Designing an antibody Fv against an eL8/eL30/eS12/Gadd45 domain protein

The target is a bacterial ribosomal protein eL8/eL30/eS12/Gadd45 domain-containing protein: MYGKEIHTVNLDIKTETLVGFALKAGQVVRGFDAVRHAAERNSLSLILIKEEISENSEQKLKRTLKNMNIPICKIKKNRDWKLTWGIETHKILGILKGNLGSSIVKNINAGV

The starting Fv, numbered sequentially along its heavy (H:) and light (L:) chains, with target residues left unprefixed, is: VH: EVQLVESGGGLVQPGGSLRLSCAASEFISDDDLMSWVRQAPGKGLEWVSVIYEETIIQYADSVKGRFTISRDSSKNTLYLQMNSLRAEDTAVYYCARLDLSGETDYWGQGTLVTVSS VL: DIQMTQPPSPLFASVGDRVTITCRASQSVGYFLAWYQQKPGKAPKLLIYKTSNLQSGVPSRFSGSGSETEFTLTISSLQPDDFATYYCQQLFDLRSTFGQGTKVEIK

Folding the sequences together gives this model.
């Protein structure tokens, strides 16, 4: 598991669109506490974090999730979350399990 | 180049049913958003339904419970089953294919559905 | 649902005019906004995707701008072929709603 090392990715347009669909469908949780809570309930397909997240926050997230098998992707800081998805302040998103979540994970994996 | 051809339109009485088909000239990928969009005479475009992959389906509130979108990948065809038709459903029905990036789309020429006594 | 609003039609213009058509969303749609052109008896034709990207084969006099809740289609110098109805559509939601349309008519 790459829980020890988090891949930095540049999301393609298709994946951006799917994340938007998931947001509108209420299938995304925002922020560290919401993500931790959903992770503890085994409700997450994927965690997205901003590249500019502080090292302390990133290490806290890794430690909190160390015994869980949830993919984490770091999104390059050239991605404006406000302009893309209307997300102003959060640096961590949790994608809930479901058909959209599965599609998002599939597209990230295909994008290599 | 994908071509989409709708069929199955016609005149039907209120309360009746019709099944629209949309035949594609090329394989319709699971990555494509397949939609029905309608346009009443002299009016604007109205989104009706979308299917993405086999399991992600949405309907406009005005048709939910009466219309069913489906696809048959072996026939490369999209369907719209329309039940309990009303006069307000009178429109040209377009089949549309949009790739998930939004960079391309394909529209059929439309099929007219008239619901009248 | 996300409501897409275009100002009332028609918009009267002459050949050579700079024409601006606006579209407002009831909530942020990010940059997931498309513009279509439709002429009577024909299917809609995609002009602009993702707010500002010109579709292949569309004349460069068409451009799009905006973000989140307010978007603009601009025709820099109206040509006779451009008298048509223009629709915005948001693609942020699977329930991808259209504006009511703006008809550009000869002055």
């Amino acid at each position: 598991m790459y829980g020890k090392e988090i891949h930095t990715v540049n999301l393609d347009i298709k994946t951006e669109t799917l994340v938007g669909f998931a947001l509108k469908a209420g299938q995304v949780v925002r922020g560290f506490d919401a993500v931790r809570h959903a992770a503890e309930r085994n409700s997450l397909s994927l965690i997205l974090i901003k590249e500019e997240i502080s090292e302390n926050s990133e290490q806290k997230l890794k430690r909190t999730l160390k015994n869980m098998n949830i993919p984490i992707c770091k999104i390059k800081k050239n991605r404006d979350w406000k302009l893309t998805w209307g997300i102003e302040t959060h640096k961590i998103l949790g994608i809930l399990k479901g058909n959209l979540g599965s599609s998002i994970v599939k597209n990230i994996n295909a994008g290599v | 180049e994908v071509q989409l051809v709708e069929s199955g339109g016609g005149l039907v009485q209120p309360g009746g049913s019709l099944r629209l088909s949309c035949a594609a000239s090329e394989f319709i990928s699971d990555d494509d958003l397949m939609s029905w969009v309608r346009q009443a005479p002299g009016k604007g475009l109205e989104w009706v339904s979308v299917i993405y992959e086999e399991t992600i389906i949405q309907y406009a509130d005005s048709v939910k419970g009466r219309f069913t979108i489906s696809r048959d990948s072996s026939k490369n065809t999209l369907y719209l089953q329309m039940n309990s038709l009303r006069a307000e459903d009178t429109a040209v029905y377009y089949c549309a294919r949009l790739d998930l990036s939004g960079e391309t789309d394909y529209w059929g020429q439309g099929t007219l559905v008239t619901v009248s006594s | 649902d996300i409501q897409m609003t275009q100002p009332p039609s028609p918009l009267f213009a002459s050949v050579g005019d700079r024409v601006t058509i606006t579209c407002r969303a009831s909530q942020s749609v990010g940059y997931f906004l498309a513009w279509y052109q439709q002429k009577p008896g024909k299917a809609p034709k995609l002009l602009i995707y993702k707010t500002s990207n010109l579709q292949s084969g569309v004349p460069s006099r068409f451009s799009g701008s905006g973000s989140e809740t307010e978007f603009t289609l601009t025709i820099s110098s109206l040509q006779p072929d451009d008298f048509a109805t223009y629709y915005c559509q948001q693609l942020f939601d699977l329930r991808s709603t259209f504006g009511q349309g703006t008809k550009v008519e000869i002055k």

All structures and binding outcomes here are computed, not measured.

What does H:Thr55Tyr do in CDR-H2? Predicted binding is essentially unchanged. Threonine only grazes Asn99, and the larger tyrosine does no more. The starting design remains the parent.

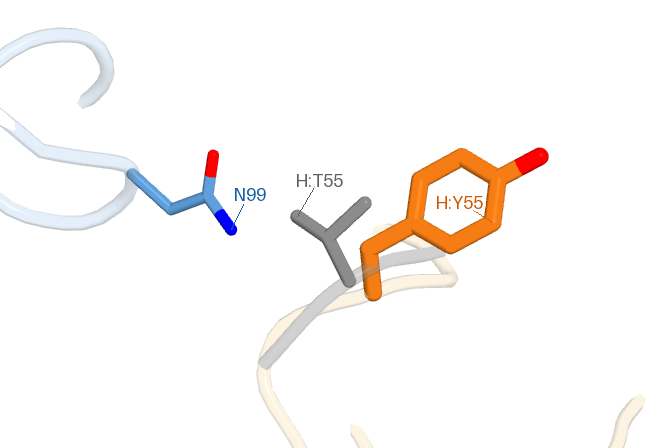
H:Thr55Tyr beside Asn99, with the old side chain gray, the new one orange and target residues blue. Each close-up shows one of several predicted models, with close polar atoms joined by dashes; the text follows the consensus of the predictions, so the two can differ.

How does H:Tyr52Arg fare in the same loop? Computed binding goes down sharply. The tyrosine rests against Leu18, and a flexible, charged arginine probably suits that nonpolar partner poorly. The variant cannot be placed reliably on the target, so its contacts are unknown.

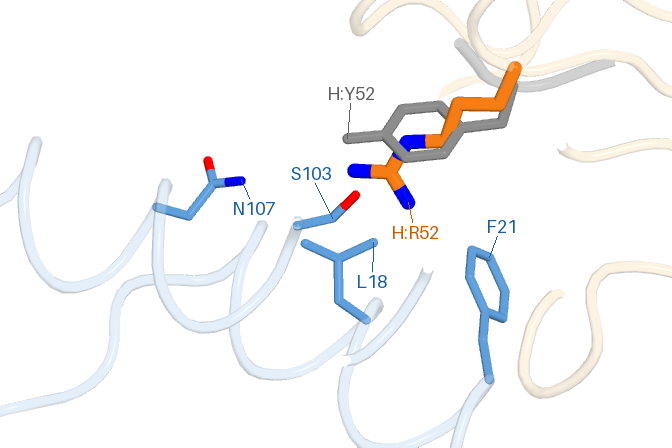
H:Tyr52Arg laid onto the parent's pose, with Leu18, Phe21, Ser103 and Asn107.

What follows from H:Leu100Phe in CDR-H3? It is predicted to diminish binding. Leucine fits against Lys14, Leu18 and Phe21 while its backbone hydrogen-bonds to Thr17. Phenylalanine touches the same residues but loses that bond, suggesting that the rigid ring fits less well.

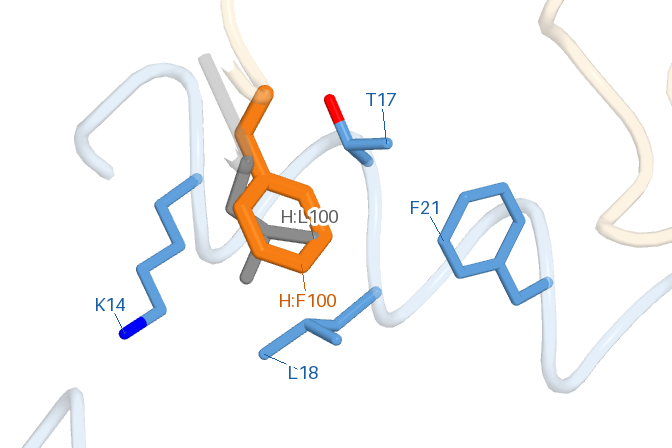
H:Leu100Phe among Lys14, Thr17, Leu18 and Phe21.

What if CDR-H3 exchanges two acidic residues through H:Glu103Gln/H:Asp105His? Predicted binding is improved, and this variant becomes the parent. Glutamine settles against Ile13, which glutamate hardly reached, while position 105 makes no lasting contact either way. H:Leu100 loses its Thr17 bond and its contacts with Leu18 and Phe21. Shedding negative charge may outweigh those losses, but neither substitution can be credited alone.

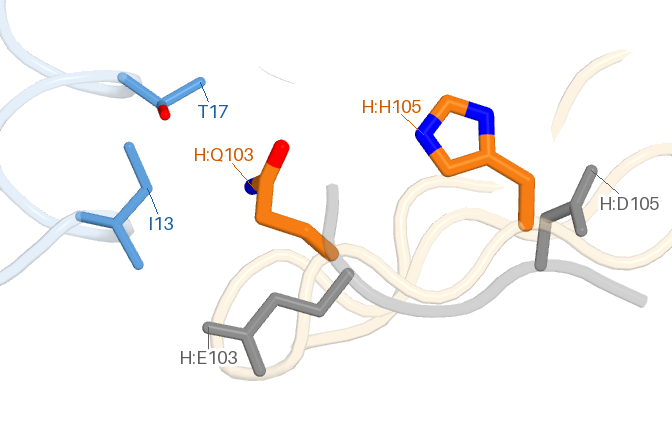
H:Glu103Gln/H:Asp105His, shown with Ile13 and Thr17.

How does H:Leu100Ile/L:Leu94Phe, in the two CDR3 loops, compare? It is expected to reduce affinity greatly. Isoleucine adds Thr17 and Leu18 to the existing Lys14 contact, and phenylalanine keeps Phe21 while reaching the target's Leu100. However, H:Glu53 loses its salt bridge to Lys106 and H:Ile56 leaves Asn99. The new shapes may gain local contact by displacing CDR-H2.

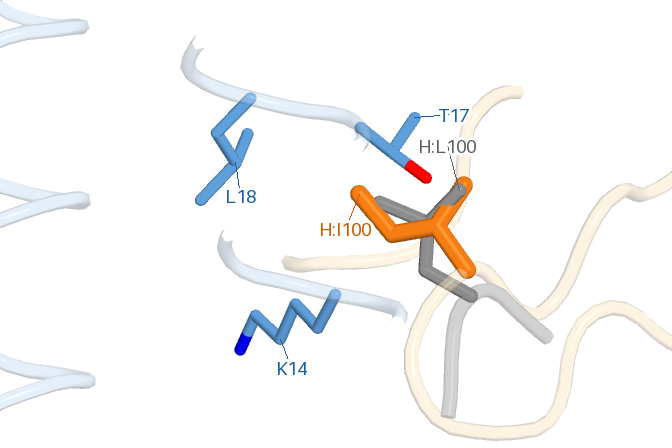
H:Leu100Ile with Lys14, Thr17 and Leu18.

What comes of H:Leu98Trp/H:Gln103Glu/L:Tyr31Arg, across CDR-H3 and CDR-L1? Predicted binding is strongly reduced. Tryptophan reaches Phe21, but glutamate lets go of Ile13. The parent's L:Tyr31 lies against Ile13 and Thr84, hydrogen-bonds to Glu16 and pairs its backbone with that of Leu83; arginine merely touches Leu83. Losing this network is a plausible cause, though not an isolated one.

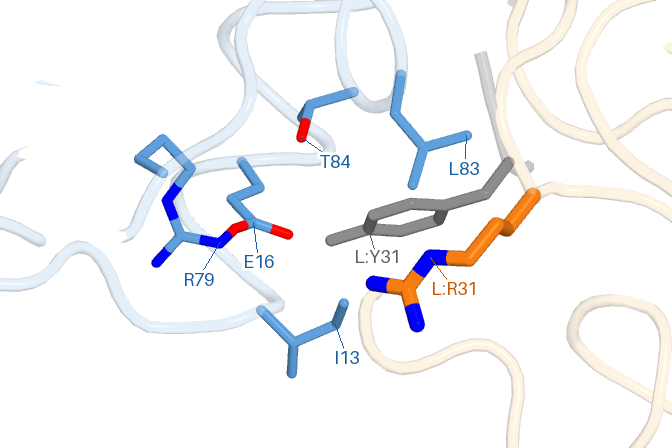
L:Tyr31Arg with Ile13, Glu16, Arg79, Leu83 and Thr84.

And H:Leu100Ala/L:Gly30Lys, in the same loops? The pair is predicted to impair binding severely, and no dependable bound arrangement emerges. Alanine removes most of a side chain that met Lys14, while lysine adds bulk where glycine skimmed Leu83 and Thr84. Either a cavity or crowding could be responsible.

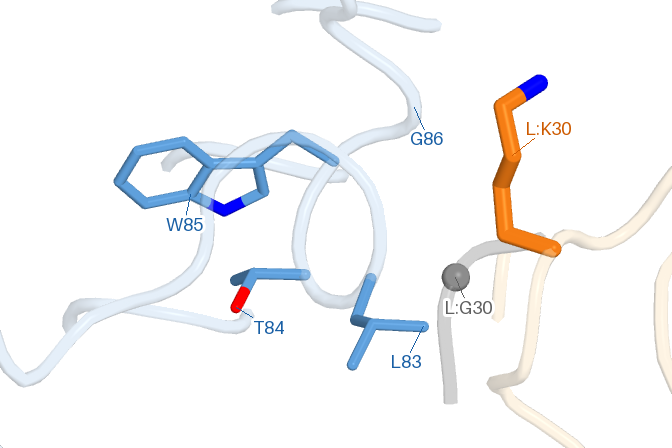
L:Gly30Lys beside Leu83, Thr84, Trp85 and Gly86.

What is the effect of H:Gly102Thr/L:Gln55Lys/L:Leu91Gly, in CDR-H3, CDR-L2 and CDR-L3? Computed binding goes up, and all three substitutions are carried forward. The first two positions make no steady contact before or after, and the third stays at the fringe of Thr17 and Phe21. Elsewhere, H:Leu100 now touches Thr17 and H:Gln103 hydrogen-bonds to it, so the benefit may come indirectly from how CDR-H3 settles.

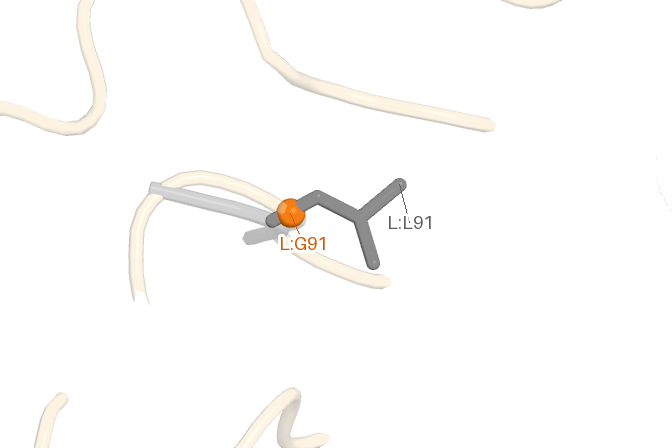
L:Leu91Gly, with no target residue near enough to be drawn.

How does a positive charge in CDR-H3, H:Leu98Arg, fare? It is expected to enhance affinity and joins the parent. Leucine had no lasting contact, and arginine only brushes Thr17 and Phe21. H:Asp30 gains a salt bridge to Lys14, while L:Asp93 loses one to Lys24 and H:Leu100 leaves Thr17. These exchanges do not clearly explain the gain.

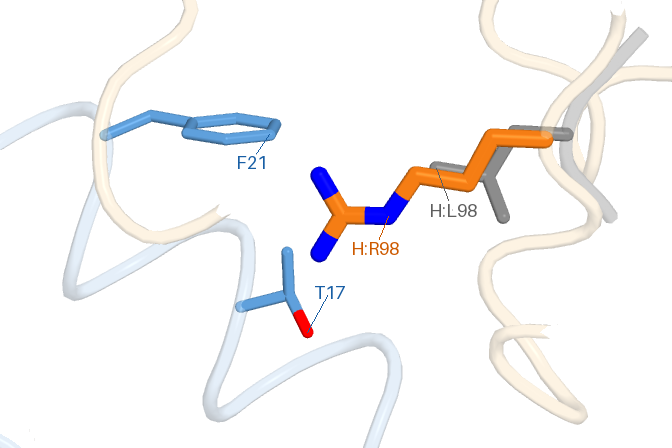
H:Leu98Arg near Thr17 and Phe21.

What does shortening a CDR-H3 side chain with H:Gln103Ser do? Predicted binding stays about level, and the parent keeps glutamine. Serine scarcely reaches Ile13 and lacks the Thr17 hydrogen bond, while H:Leu100 trades a Phe21 contact for a backbone bond to Lys14. Being uncharged may matter more at position 103 than glutamine's particular contacts.

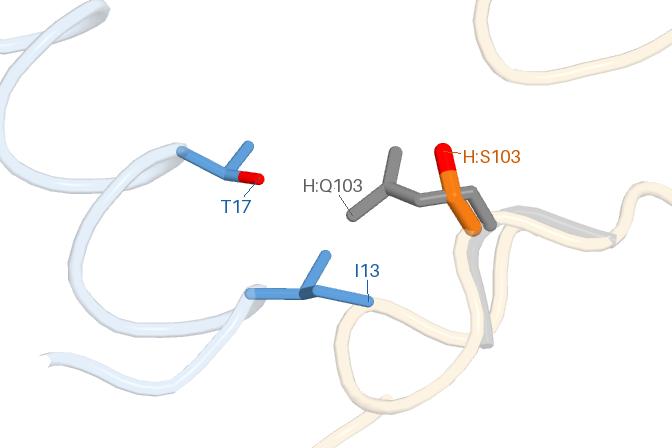
H:Gln103Ser with Ile13 and Thr17.

What about H:Gln58Lys/H:Gln103Glu/L:Tyr31Arg, in CDR-H2, CDR-H3 and CDR-L1? Computed binding goes down. Position 58 has no stable partner either way, and glutamate keeps Ile13 but loses the Thr17 bond. Arginine preserves the backbone bond to Leu83 yet gives up tyrosine's contacts with Ile13, Glu16, Arg79 and Thr84. Salt bridges gained from L:Lys50 to Glu16 and from L:Asp93 to Lys24 apparently fail to compensate.

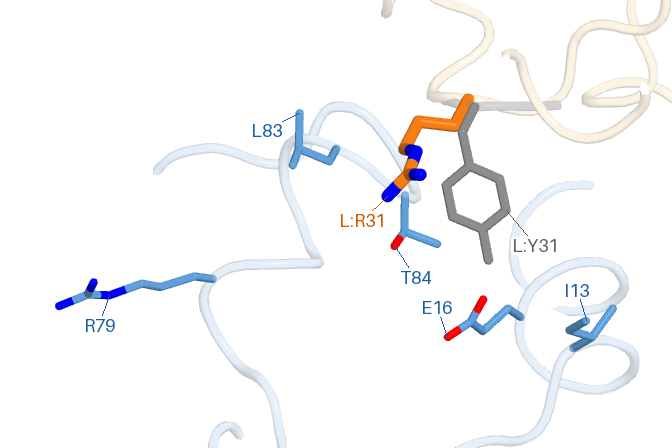
L:Tyr31Arg amid Ile13, Glu16, Arg79, Leu83 and Thr84.

How does CDR-H3 take H:Leu100Tyr? The substitution is predicted to diminish binding greatly. Tyrosine keeps Lys14 but exchanges Phe21 for Thr17, and H:Asp30 loses its salt bridges to Lys14 and Lys106. As with phenylalanine, an aromatic ring here seems to disturb the surrounding fit.

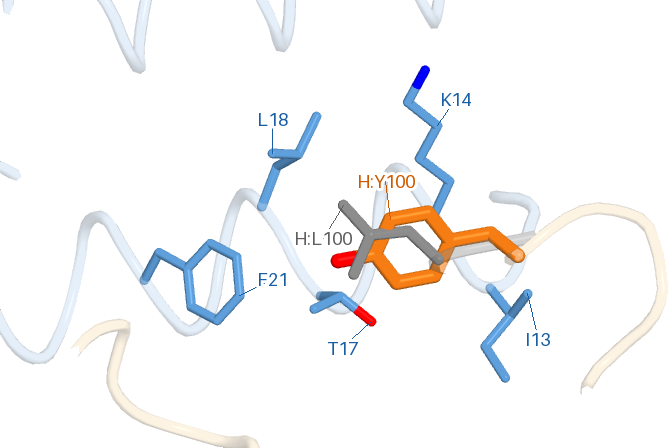
H:Leu100Tyr with Ile13, Lys14, Thr17, Leu18 and Phe21.

What does H:Leu33Val change in CDR-H1? Predicted binding is about the same, so the parent stands. Both side chains lean on Phe21, suggesting that a smaller nonpolar group suffices.

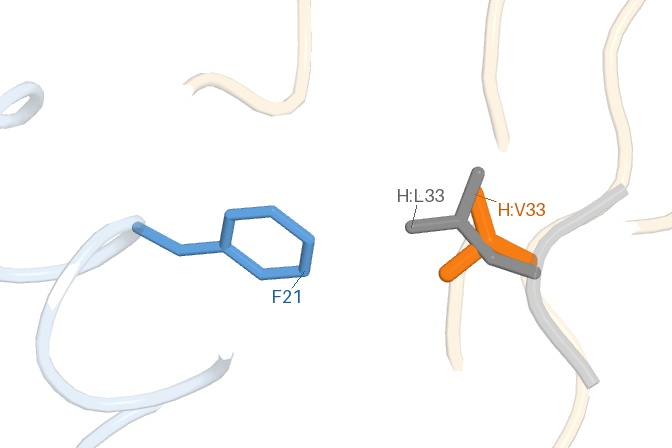
H:Leu33Val beside Phe21.

What happens with H:Asp31Gln/H:Tyr52Arg/L:Tyr31Ile, in CDR-H1, CDR-H2 and CDR-L1? Computed binding drops steeply, and the modelled complex is too uncertain to interpret. The variant removes an aspartate paired with Lys14, the ring against Leu18 and the tyrosine bonded to Glu16. H:Tyr52Arg was very damaging alone and could account for the result.

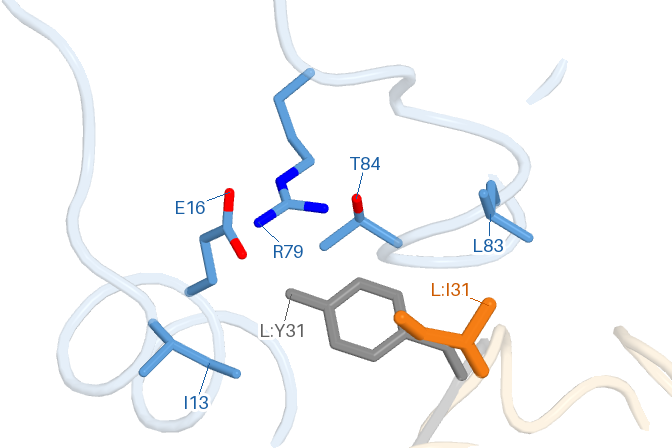
L:Tyr31Ile laid onto the parent's pose, with Ile13, Glu16, Arg79, Leu83 and Thr84.

How does H:Ile56Trp/H:Arg98Asn/L:Gln27Asp perform, in CDR-H2, CDR-H3 and CDR-L1? It is expected to reduce affinity sharply. Tryptophan keeps the target's Leu100 but swaps Asn99 for Ala25, aspartate loses glutamine's contact with Lys24, and asparagine makes no steady contact. H:Asp30 also loses its salt bridges, possibly because the arginine that accompanied its pairing with Lys14 is gone.

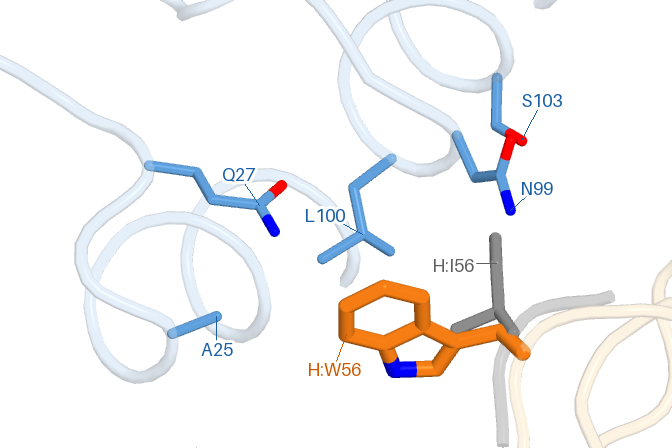
H:Ile56Trp with the target's Ala25, Gln27, Asn99, Leu100 and Ser103.

What results from L:Tyr31Val/L:Asp93Leu/L:Leu94Ile, in CDR-L1 and CDR-L3? Predicted binding is greatly reduced, with no trustworthy placement on the target. Valine lacks tyrosine's reach and hydroxyl, leucine removes a negative charge beside Lys24, and isoleucine alters the branching next to Phe21. Any of these could contribute.

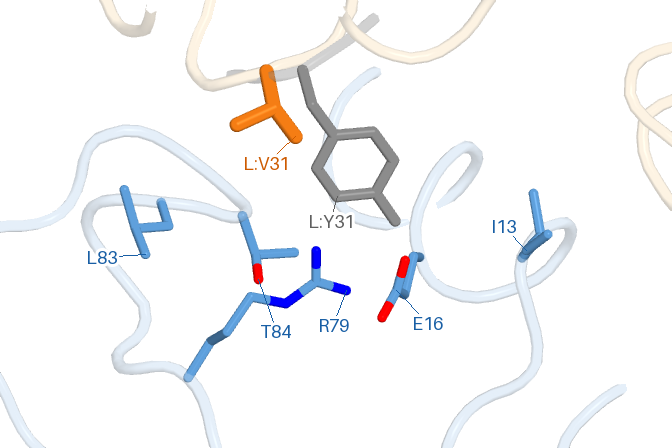
L:Tyr31Val with Ile13, Glu16, Arg79, Leu83 and Thr84.

The best design carries H:Leu98Arg/H:Gly102Thr/H:Glu103Gln/H:Asp105His/L:Gln55Lys/L:Leu91Gly. Its interface is confidently modelled, and predicted binding is greatly improved over the start. Its sequence is: VH: EVQLVESGGGLVQPGGSLRLSCAASEFISDDDLMSWVRQAPGKGLEWVSVIYEETIIQYADSVKGRFTISRDSSKNTLYLQMNSLRAEDTAVYYCARRDLSTQTHYWGQGTLVTVSS VL: DIQMTQPPSPLFASVGDRVTITCRASQSVGYFLAWYQQKPGKAPKLLIYKTSNLKSGVPSRFSGSGSETEFTLTISSLQPDDFATYYCQQGFDLRSTFGQGTKVEIK

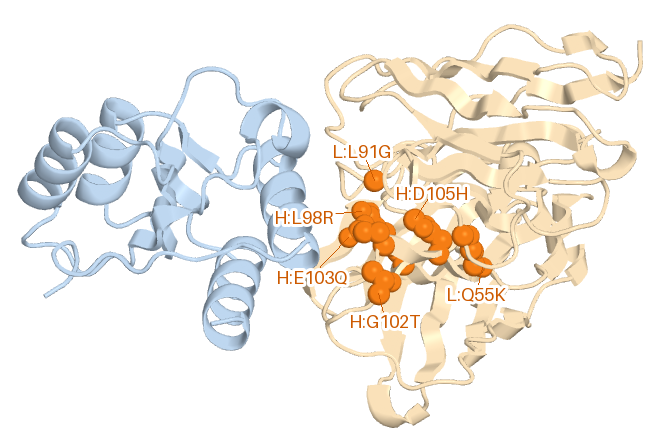
The final complex, with the target pale blue, the binder pale orange and side chains that differ from the start as orange spheres.

The predictions favor a binder that covers the target's helical face from Ile13 to Lys24 with well-fitted nonpolar side chains. Single substitutions support H:Tyr52 against Leu18 and H:Leu100 against Lys14 and Phe21, while H:Leu33 can also be valine. L:Tyr31, spanning Glu16 and the Arg79 to Thr84 region, looks worth keeping, although it was only replaced alongside other residues. L:Phe32 and L:Phe92 add aromatic contacts that were never varied.

Around this core, the models favor acidic residues facing lysines: H:Asp30, H:Asp31 and H:Glu53 toward Lys14 or Lys106, and L:Glu68 toward Lys82. In CDR-H3 they favor arginine at 98, despite its slight contact, and neutral glutamine or serine at 103. They disfavor arginine in place of H:Tyr52 and aromatic rings in place of H:Leu100. Less certainly, because the evidence comes from combined substitutions, they also disfavor alanine or isoleucine in place of H:Leu100 and returning H:Gln103 to glutamate.